User: My target is a Barstar family protein from Alphaproteobacteria. What site does my nanobody face?

Target: MATEYILDGTRITSLETFYDEISRVVIPGHQWGRNLDALNDILRGGFGTPDEGFTIRWTHSAASKEKLSYSETARQLEARLERCHPSNRENVLQKLADARAHVGPTVFDWLDEIISDHGPNGIQRVSNVRLLLE

Starting nanobody: QVQLQESGGGLVQPGGSLRLSCAASGFTSNIDFMYWVRQAPGEGREWVSVIIVDTGMTYYADSVKGRFTIARDNVKNTLYLLMDSLKSDDTAVYYCAAIVIPTRYVDAETHWGQGTQVTVSS

Predicted starting complex, target first:
Amino acid sequence: MATEYILDGTRITSLETFYDEISRVVIPGHQWGRNLDALNDILRGGFGTPDEGFTIRWTHSAASKEKLSYSETARQLEARLERCHPSNRENVLQKLADARAHVGPTVFDWLDEIISDHGPNGIQRVSNVRLLLE
Amino acid sequence: QVQLQESGGGLVQPGGSLRLSCAASGFTSNIDFMYWVRQAPGEGREWVSVIIVDTGMTYYADSVKGRFTIARDNVKNTLYLLMDSLKSDDTAVYYCAAIVIPTRYVDAETHWGQGTQVTVSS
Repeated sequence: MATEYILDGTRITSLETFYDEISRVVIPGHQWGRNLDALNDILRGGFGTPDEGFTIRWTHSAASKEKLSYSETARQLEARLERCHPSNRENVLQKLADARAHVGPTVFDWLDEIISDHGPNGIQRVSNVRLLLE
Repeated sequence: QVQLQESGGGLVQPGGSLRLSCAASGFTSNIDFMYWVRQAPGEGREWVSVIIVDTGMTYYADSVKGRFTIARDNVKNTLYLLMDSLKSDDTAVYYCAAIVIPTRYVDAETHWGQGTQVTVSS
């Protein structure tokens, strides 16, 4: 029987609330790094998730997509300016400018790509993670 | 024609101060970001500081935080870098850059100045 985690998209209004829902639903009782690299560890079976794979059902994902769009993307990129590796800062500025222009990928797209990379068509497909956007 | 012209560089002793200026002209769209980078001889570029024009928010590289201040005069369309407590490690050519979003749904454009030399020497 495959494990299924249900993310309520109406509760996800920022990257931080996405991390809150991962903590509450996927890895309850675990402390984790609350960043995109650490999310990959969870998807690979870290922090007690099933090694044989699992499903993430993201309900109301259109509501999440709207909230995780260009305004949230710009906010996240602005926060990165001081914290990212110095060699990346000009690239981060360009991406921030793009987000303010409503061009390029959004936070929702970042999360979709990361999770889907662990699915049947991804480089990390051995993780056997299914993403269902509803 | 879009131009960024830096000035204010020079020779200064350690512990000294300088103010760099970057005059922007010829821009037909509002500038969204203005920033400084520097390049020491034989080294790659190092990002120094940025100002987000519409909010006035500023960010600094760790290496200059607390010593450098970025500021902009919106009326004169001039960017400044106020450099205090200068060290020999601050010796570099300093470049001004501006990022412009011409319109929504079009990639942002980056424009560069010619650079101004700062030398911190004992």

Expert: A mostly helical surface, where the target's Leu93, Leu96 and Ala97 form a nonpolar patch among the charged Glu78, Glu90, Asp98 and Arg100. All structures and outcomes here are computed predictions, plausible but untested by measurement. Numbering runs sequentially along each chain.

User: In which direction does aspartate in place of the binder's Phe33 push binding?

Expert: Downward, by prediction. Phe33 rests against the target's Leu96, Ala97 and Arg100, and a charge probably suits that largely nonpolar spot poorly. The mutant has no reliable pose, and the starting design remains the current lead.

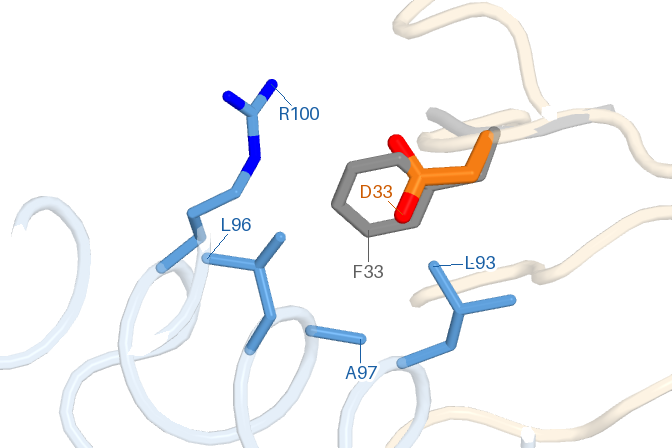
Aspartate (orange) in place of Phe33 (gray), overlaid on the earlier pose, with target Leu93, Leu96, Ala97 and Arg100 (blue). Each close-up shows one of several predicted models, with close polar atoms joined by dashes; the text counts only contacts that most of the models share.

User: Do lysine in place of Tyr35, aspartate in place of Tyr59 and arginine in place of Ala108 disrupt association?

Expert: Yes, predicted association suffers. The tyrosines hydrogen-bond to target Glu90 and Glu78 and touch nearby leucines, while Ala108 only grazes the surface. Losing the rings may be costly, but the mutant's placement is uncertain and no swap is isolated.

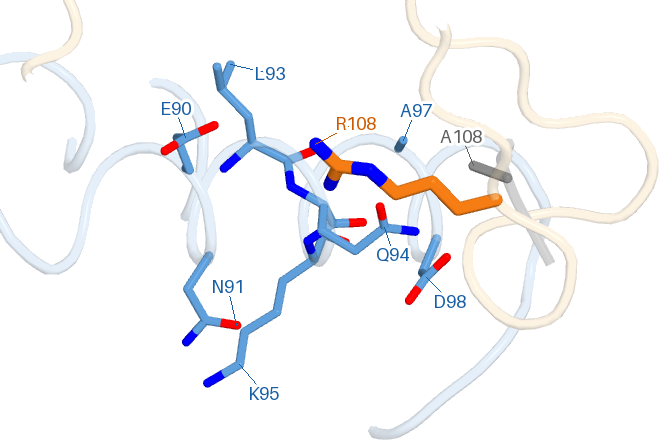
Arginine in place of Ala108, overlaid on the earlier pose near target Gln94, Ala97 and Asp98.

User: Does asparagine in place of Met57 weaken or strengthen the grip?

Expert: It greatly strengthens the modelled grip. Methionine hardly reaches target Glu78, whereas asparagine hydrogen-bonds to it, and the binder's Tyr60 backbone gains a bond to target Glu82. An amide likely suits this acidic edge better. This mutant becomes the current lead.

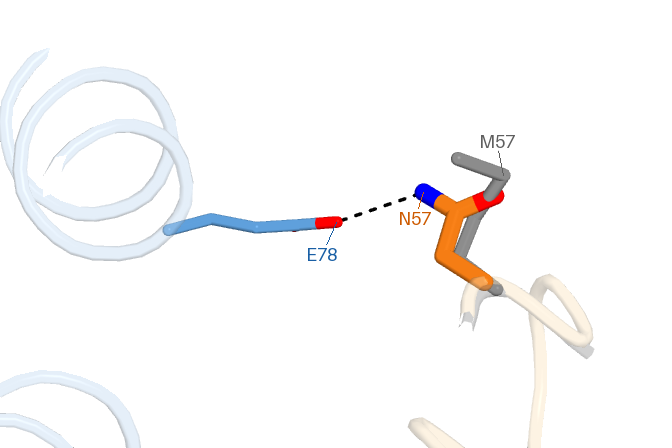
Asparagine in place of Met57, with target Glu78.

User: Do alanine in place of both Phe33 and Ile101, and proline in place of Arg104, sacrifice binding strength?

Expert: Yes, a great deal of predicted strength. The original residues cover the target from Leu93 to His102. Alanines probably leave gaps and proline may distort CDR3, though no dependable pose emerges to separate these effects.

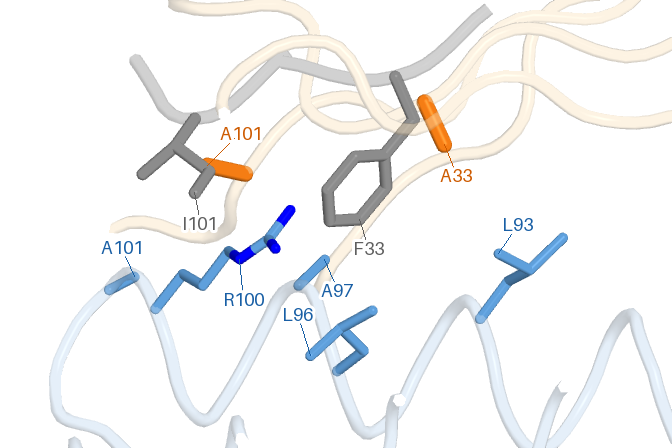
Alanine in place of Phe33 and Ile101, with target Leu93, Leu96, Ala97, Arg100 and Ala101.

User: Which way does threonine in place of Asp54 push binding?

Expert: Sharply downward in the model, with no trustworthy pose. Asp54 forms a salt bridge with target Arg100, which neutral threonine cannot reproduce, so the charge appears important.

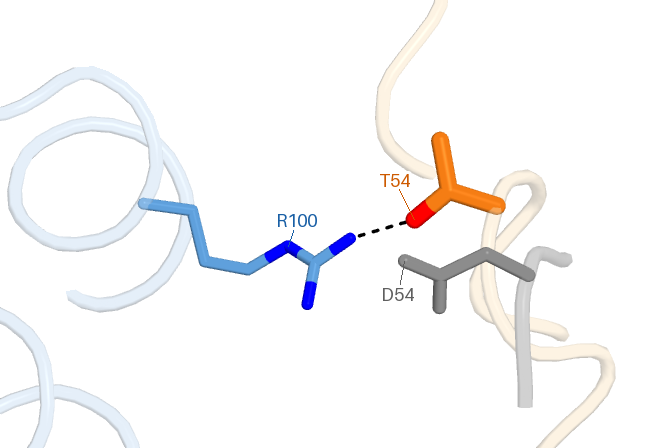
Threonine in place of Asp54, with target Arg100.

User: Does tyrosine in place of Asp32 disrupt association?

Expert: Yes, computed association weakens. Asp32 also forms a salt bridge with target Arg100, which tyrosine merely brushes. The binder's Ala108 gains contacts elsewhere, apparently too little compensation for that polar link.

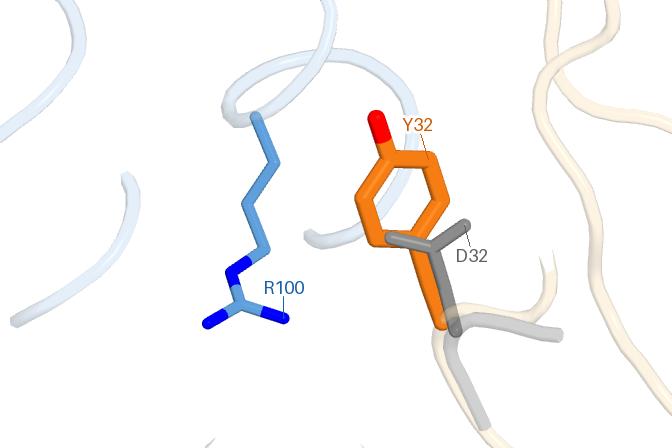
Tyrosine in place of Asp32, with target Arg100.

User: Do histidine in place of Phe33, lysine in place of Tyr59 and tryptophan in place of Ile99 loosen or tighten the grip?

Expert: They are predicted to loosen it greatly. Phe33 and Ile99 meet target Leu93, while Tyr59 lies along target Glu78, Leu81 and Glu82. Added polarity or bulk could spoil that fit, but the mutant cannot be placed reliably and the cause stays open.

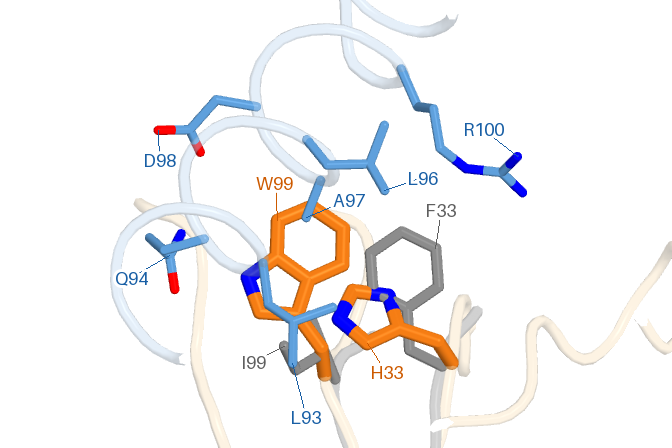
Histidine in place of Phe33 and tryptophan in place of Ile99, overlaid on the earlier pose near target Leu93, Leu96 and Ala97.

User: Does proline in place of Asp107 sacrifice strength?

Expert: No, predicted strength improves. Asp107 sits near the target's similarly negative Asp98. Proline likely relieves that repulsion, and it touches target Val103. The binder's Ala108 also settles against target Ala97, with backbone hydrogen bonds to Gln94 and Asp98. The current lead takes on this swap.

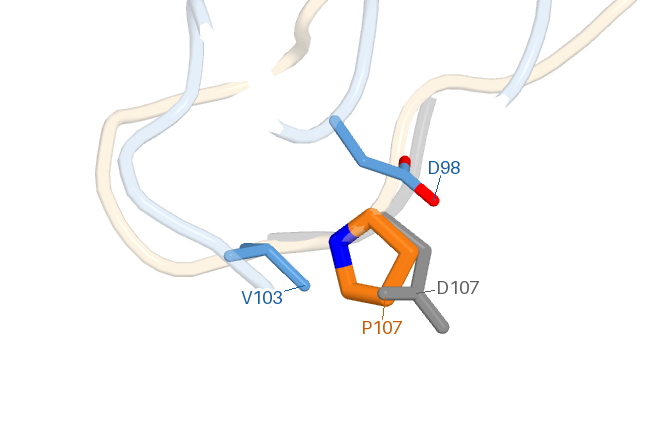
Proline in place of Asp107, with target Asp98 and Val103.

User: In which direction do isoleucine in place of Phe33, leucine in place of Ile52 and tyrosine in place of Arg104 push binding?

Expert: Upward, the model predicts. Ile33 keeps target Leu93 and Leu96 but gives up Ala97 and Arg100. Leu52 adds target Leu96, and Tyr104 adds target Ala101. Elsewhere, the binder's Ile99 reaches target Ala97, while Tyr60 loses its backbone bond. Better overall packing may explain the gain, though no single swap earns the credit. All three join the current lead.

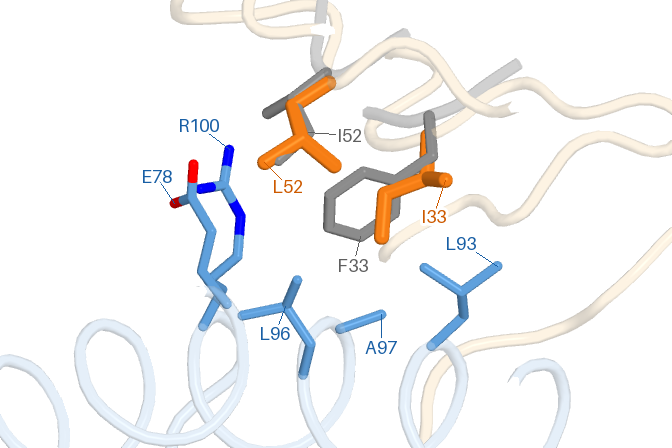
Isoleucine in place of Phe33 and leucine in place of Ile52, with target Glu78, Leu93 and Leu96.

User: Does glycine in place of Tyr105 disrupt association?

Expert: Yes, severely, by prediction. The backbone hydrogen bond to target Ala101 survives, but packing against His102 disappears. The binder also loses Asp32's salt bridge and Tyr59's packing against target Glu78, suggesting that the ring steadies the wider interface.

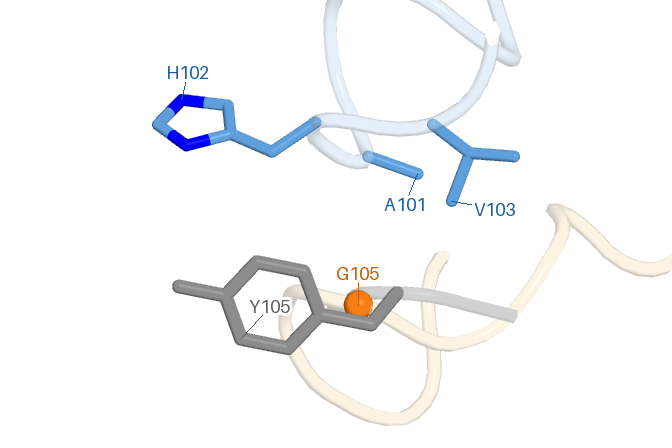
Glycine in place of Tyr105, with target Ala101, His102 and Val103.

User: Do tyrosine in place of Asp32 and leucine in place of both Tyr104 and Ala108 weaken or strengthen the grip?

Expert: They weaken the expected grip markedly, leaving no convincing pose. In the current lead, Asp32 pairs with target Arg100, Tyr104 covers target Ala101 and His102, and Ala108 nestles against the helix. Lost contacts and crowding could both contribute.

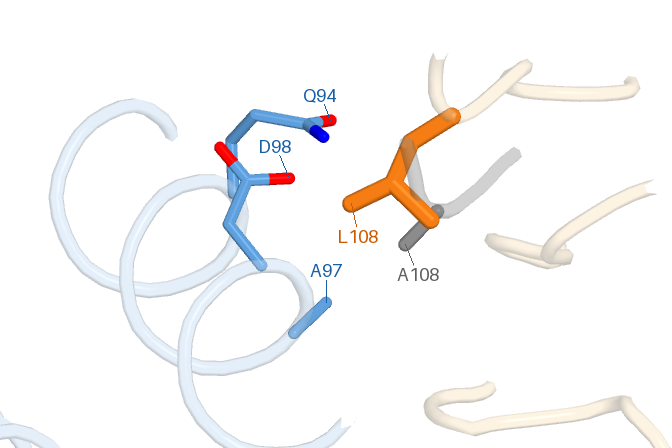
Leucine in place of Ala108, with target Gln94, Ala97 and Asp98.

User: Does arginine in place of Ile99 sacrifice strength?

Expert: Yes, predicted strength falls steeply. Ile99 sits against target Leu93 and Ala97, where a long, charged side chain is probably hard to accommodate. The mutant's own contacts are uncertain.

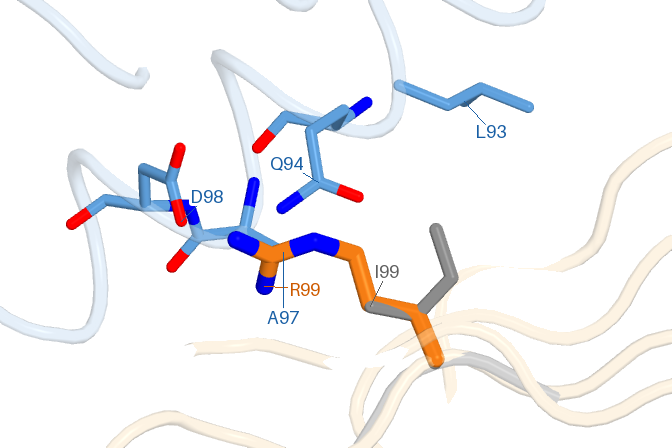
Arginine in place of Ile99, overlaid on the earlier pose near target Leu93 and Ala97.

User: Where does threonine in place of Asp32 push binding?

Expert: Nowhere much; predicted binding stays put, as does the current lead. Threonine trades the salt bridge for a hydrogen bond to target Arg100 and touches Ala97. Unlike tyrosine, it preserves a polar link, which seems sufficient here.

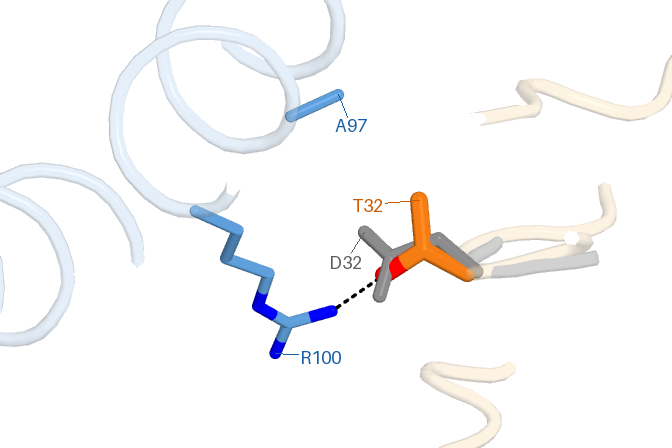
Threonine in place of Asp32, with target Ala97 and Arg100.

User: Do phenylalanine in place of Tyr35, valine in place of Tyr59 and leucine in place of Ile101 disrupt association?

Expert: Yes, modelled association is far poorer. Phe35 loses target Glu90, Val59 loses target Glu78 and Leu81, and Leu101 only skims target Ala101. The binder's Arg45 salt bridge and Tyr105 backbone bond also vanish. New packing by its Leu52 and Pro102 apparently cannot offset the combined losses.

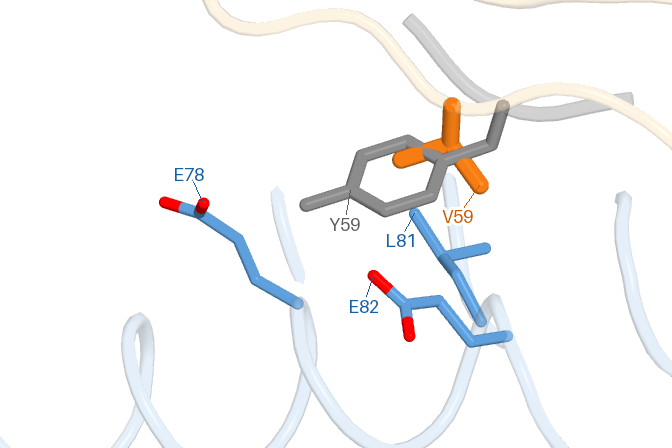
Valine in place of Tyr59, with target Glu78, Leu81 and Glu82.

User: Does valine in place of Ile99 weaken or strengthen the grip?

Expert: It weakens the computed grip greatly. One carbon smaller, valine loses target Leu93 and scarcely reaches Ala97. Alongside the arginine mutant, this suggests the position needs both nonpolar character and sufficient reach.

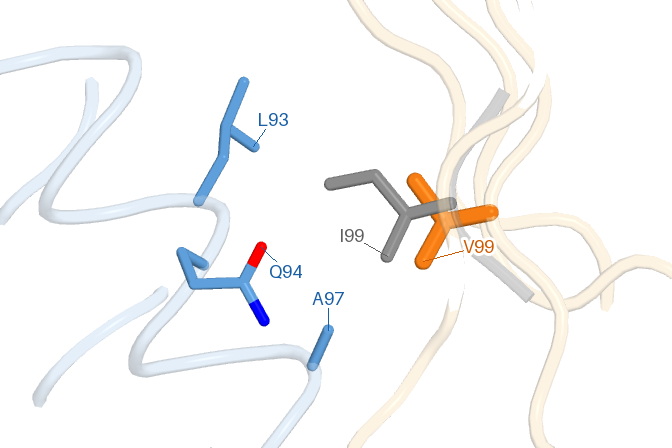
Valine in place of Ile99, with target Leu93, Gln94 and Ala97.

User: Does asparagine in place of Leu52 sacrifice strength?

Expert: Yes, the predicted loss is large, and no clear pose remains. Leu52 lies against target Glu78 and Leu96. Asparagine is similar in size but polar, so it probably makes a poor partner for that leucine.

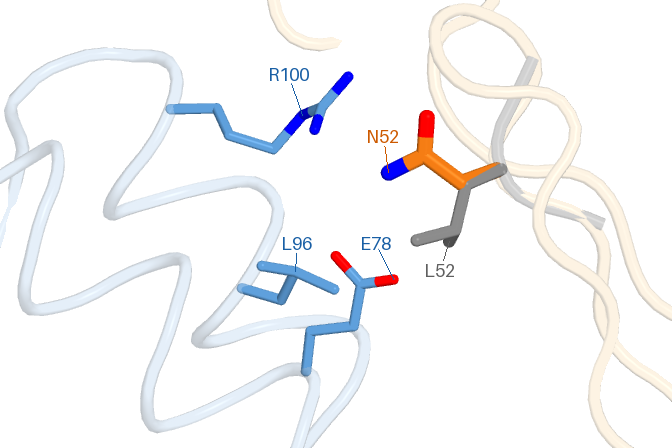
Asparagine in place of Leu52, overlaid on the earlier pose near target Glu78, Leu96 and Arg100.

User: Which design ranks highest, and what does this target want?

Expert: The design carrying Ile33, Leu52, Asn57, Tyr104 and Pro107, which is predicted to bind far better than the start.

Its sequence: QVQLQESGGGLVQPGGSLRLSCAASGFTSNIDIMYWVRQAPGEGREWVSVILVDTGNTYYADSVKGRFTIARDNVKNTLYLLMDSLKSDDTAVYYCAAIVIPTYYVPAETHWGQGTQVTVSS

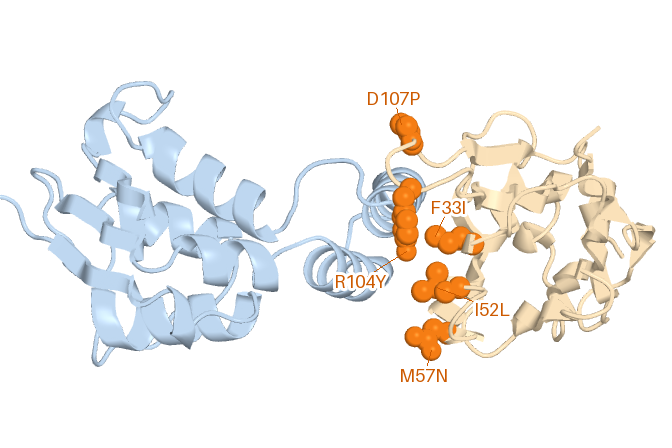
The final complex, with the target pale blue, the binder pale orange and side chains changed from the start as orange spheres.

The predictions favor nonpolar side chains at binder positions 33, 52 and 99 over the target's Leu93, Leu96 and Ala97, with isoleucine preferred at 99. Around that core, they favor matched polar partners: Asp54 and either aspartate or threonine at 32 for target Arg100, Asn57 and Tyr59 for target Glu78, and Tyr35 and Arg45 for target Glu90. In CDR3, Ile101, Tyr104 and Tyr105 cover target Arg100 through His102, while small Ala108 brings its backbone to the helix.

They disfavor charge in the nonpolar core, an acidic side chain beside target Asp98, and trimming the binder's Ile99 or Tyr105.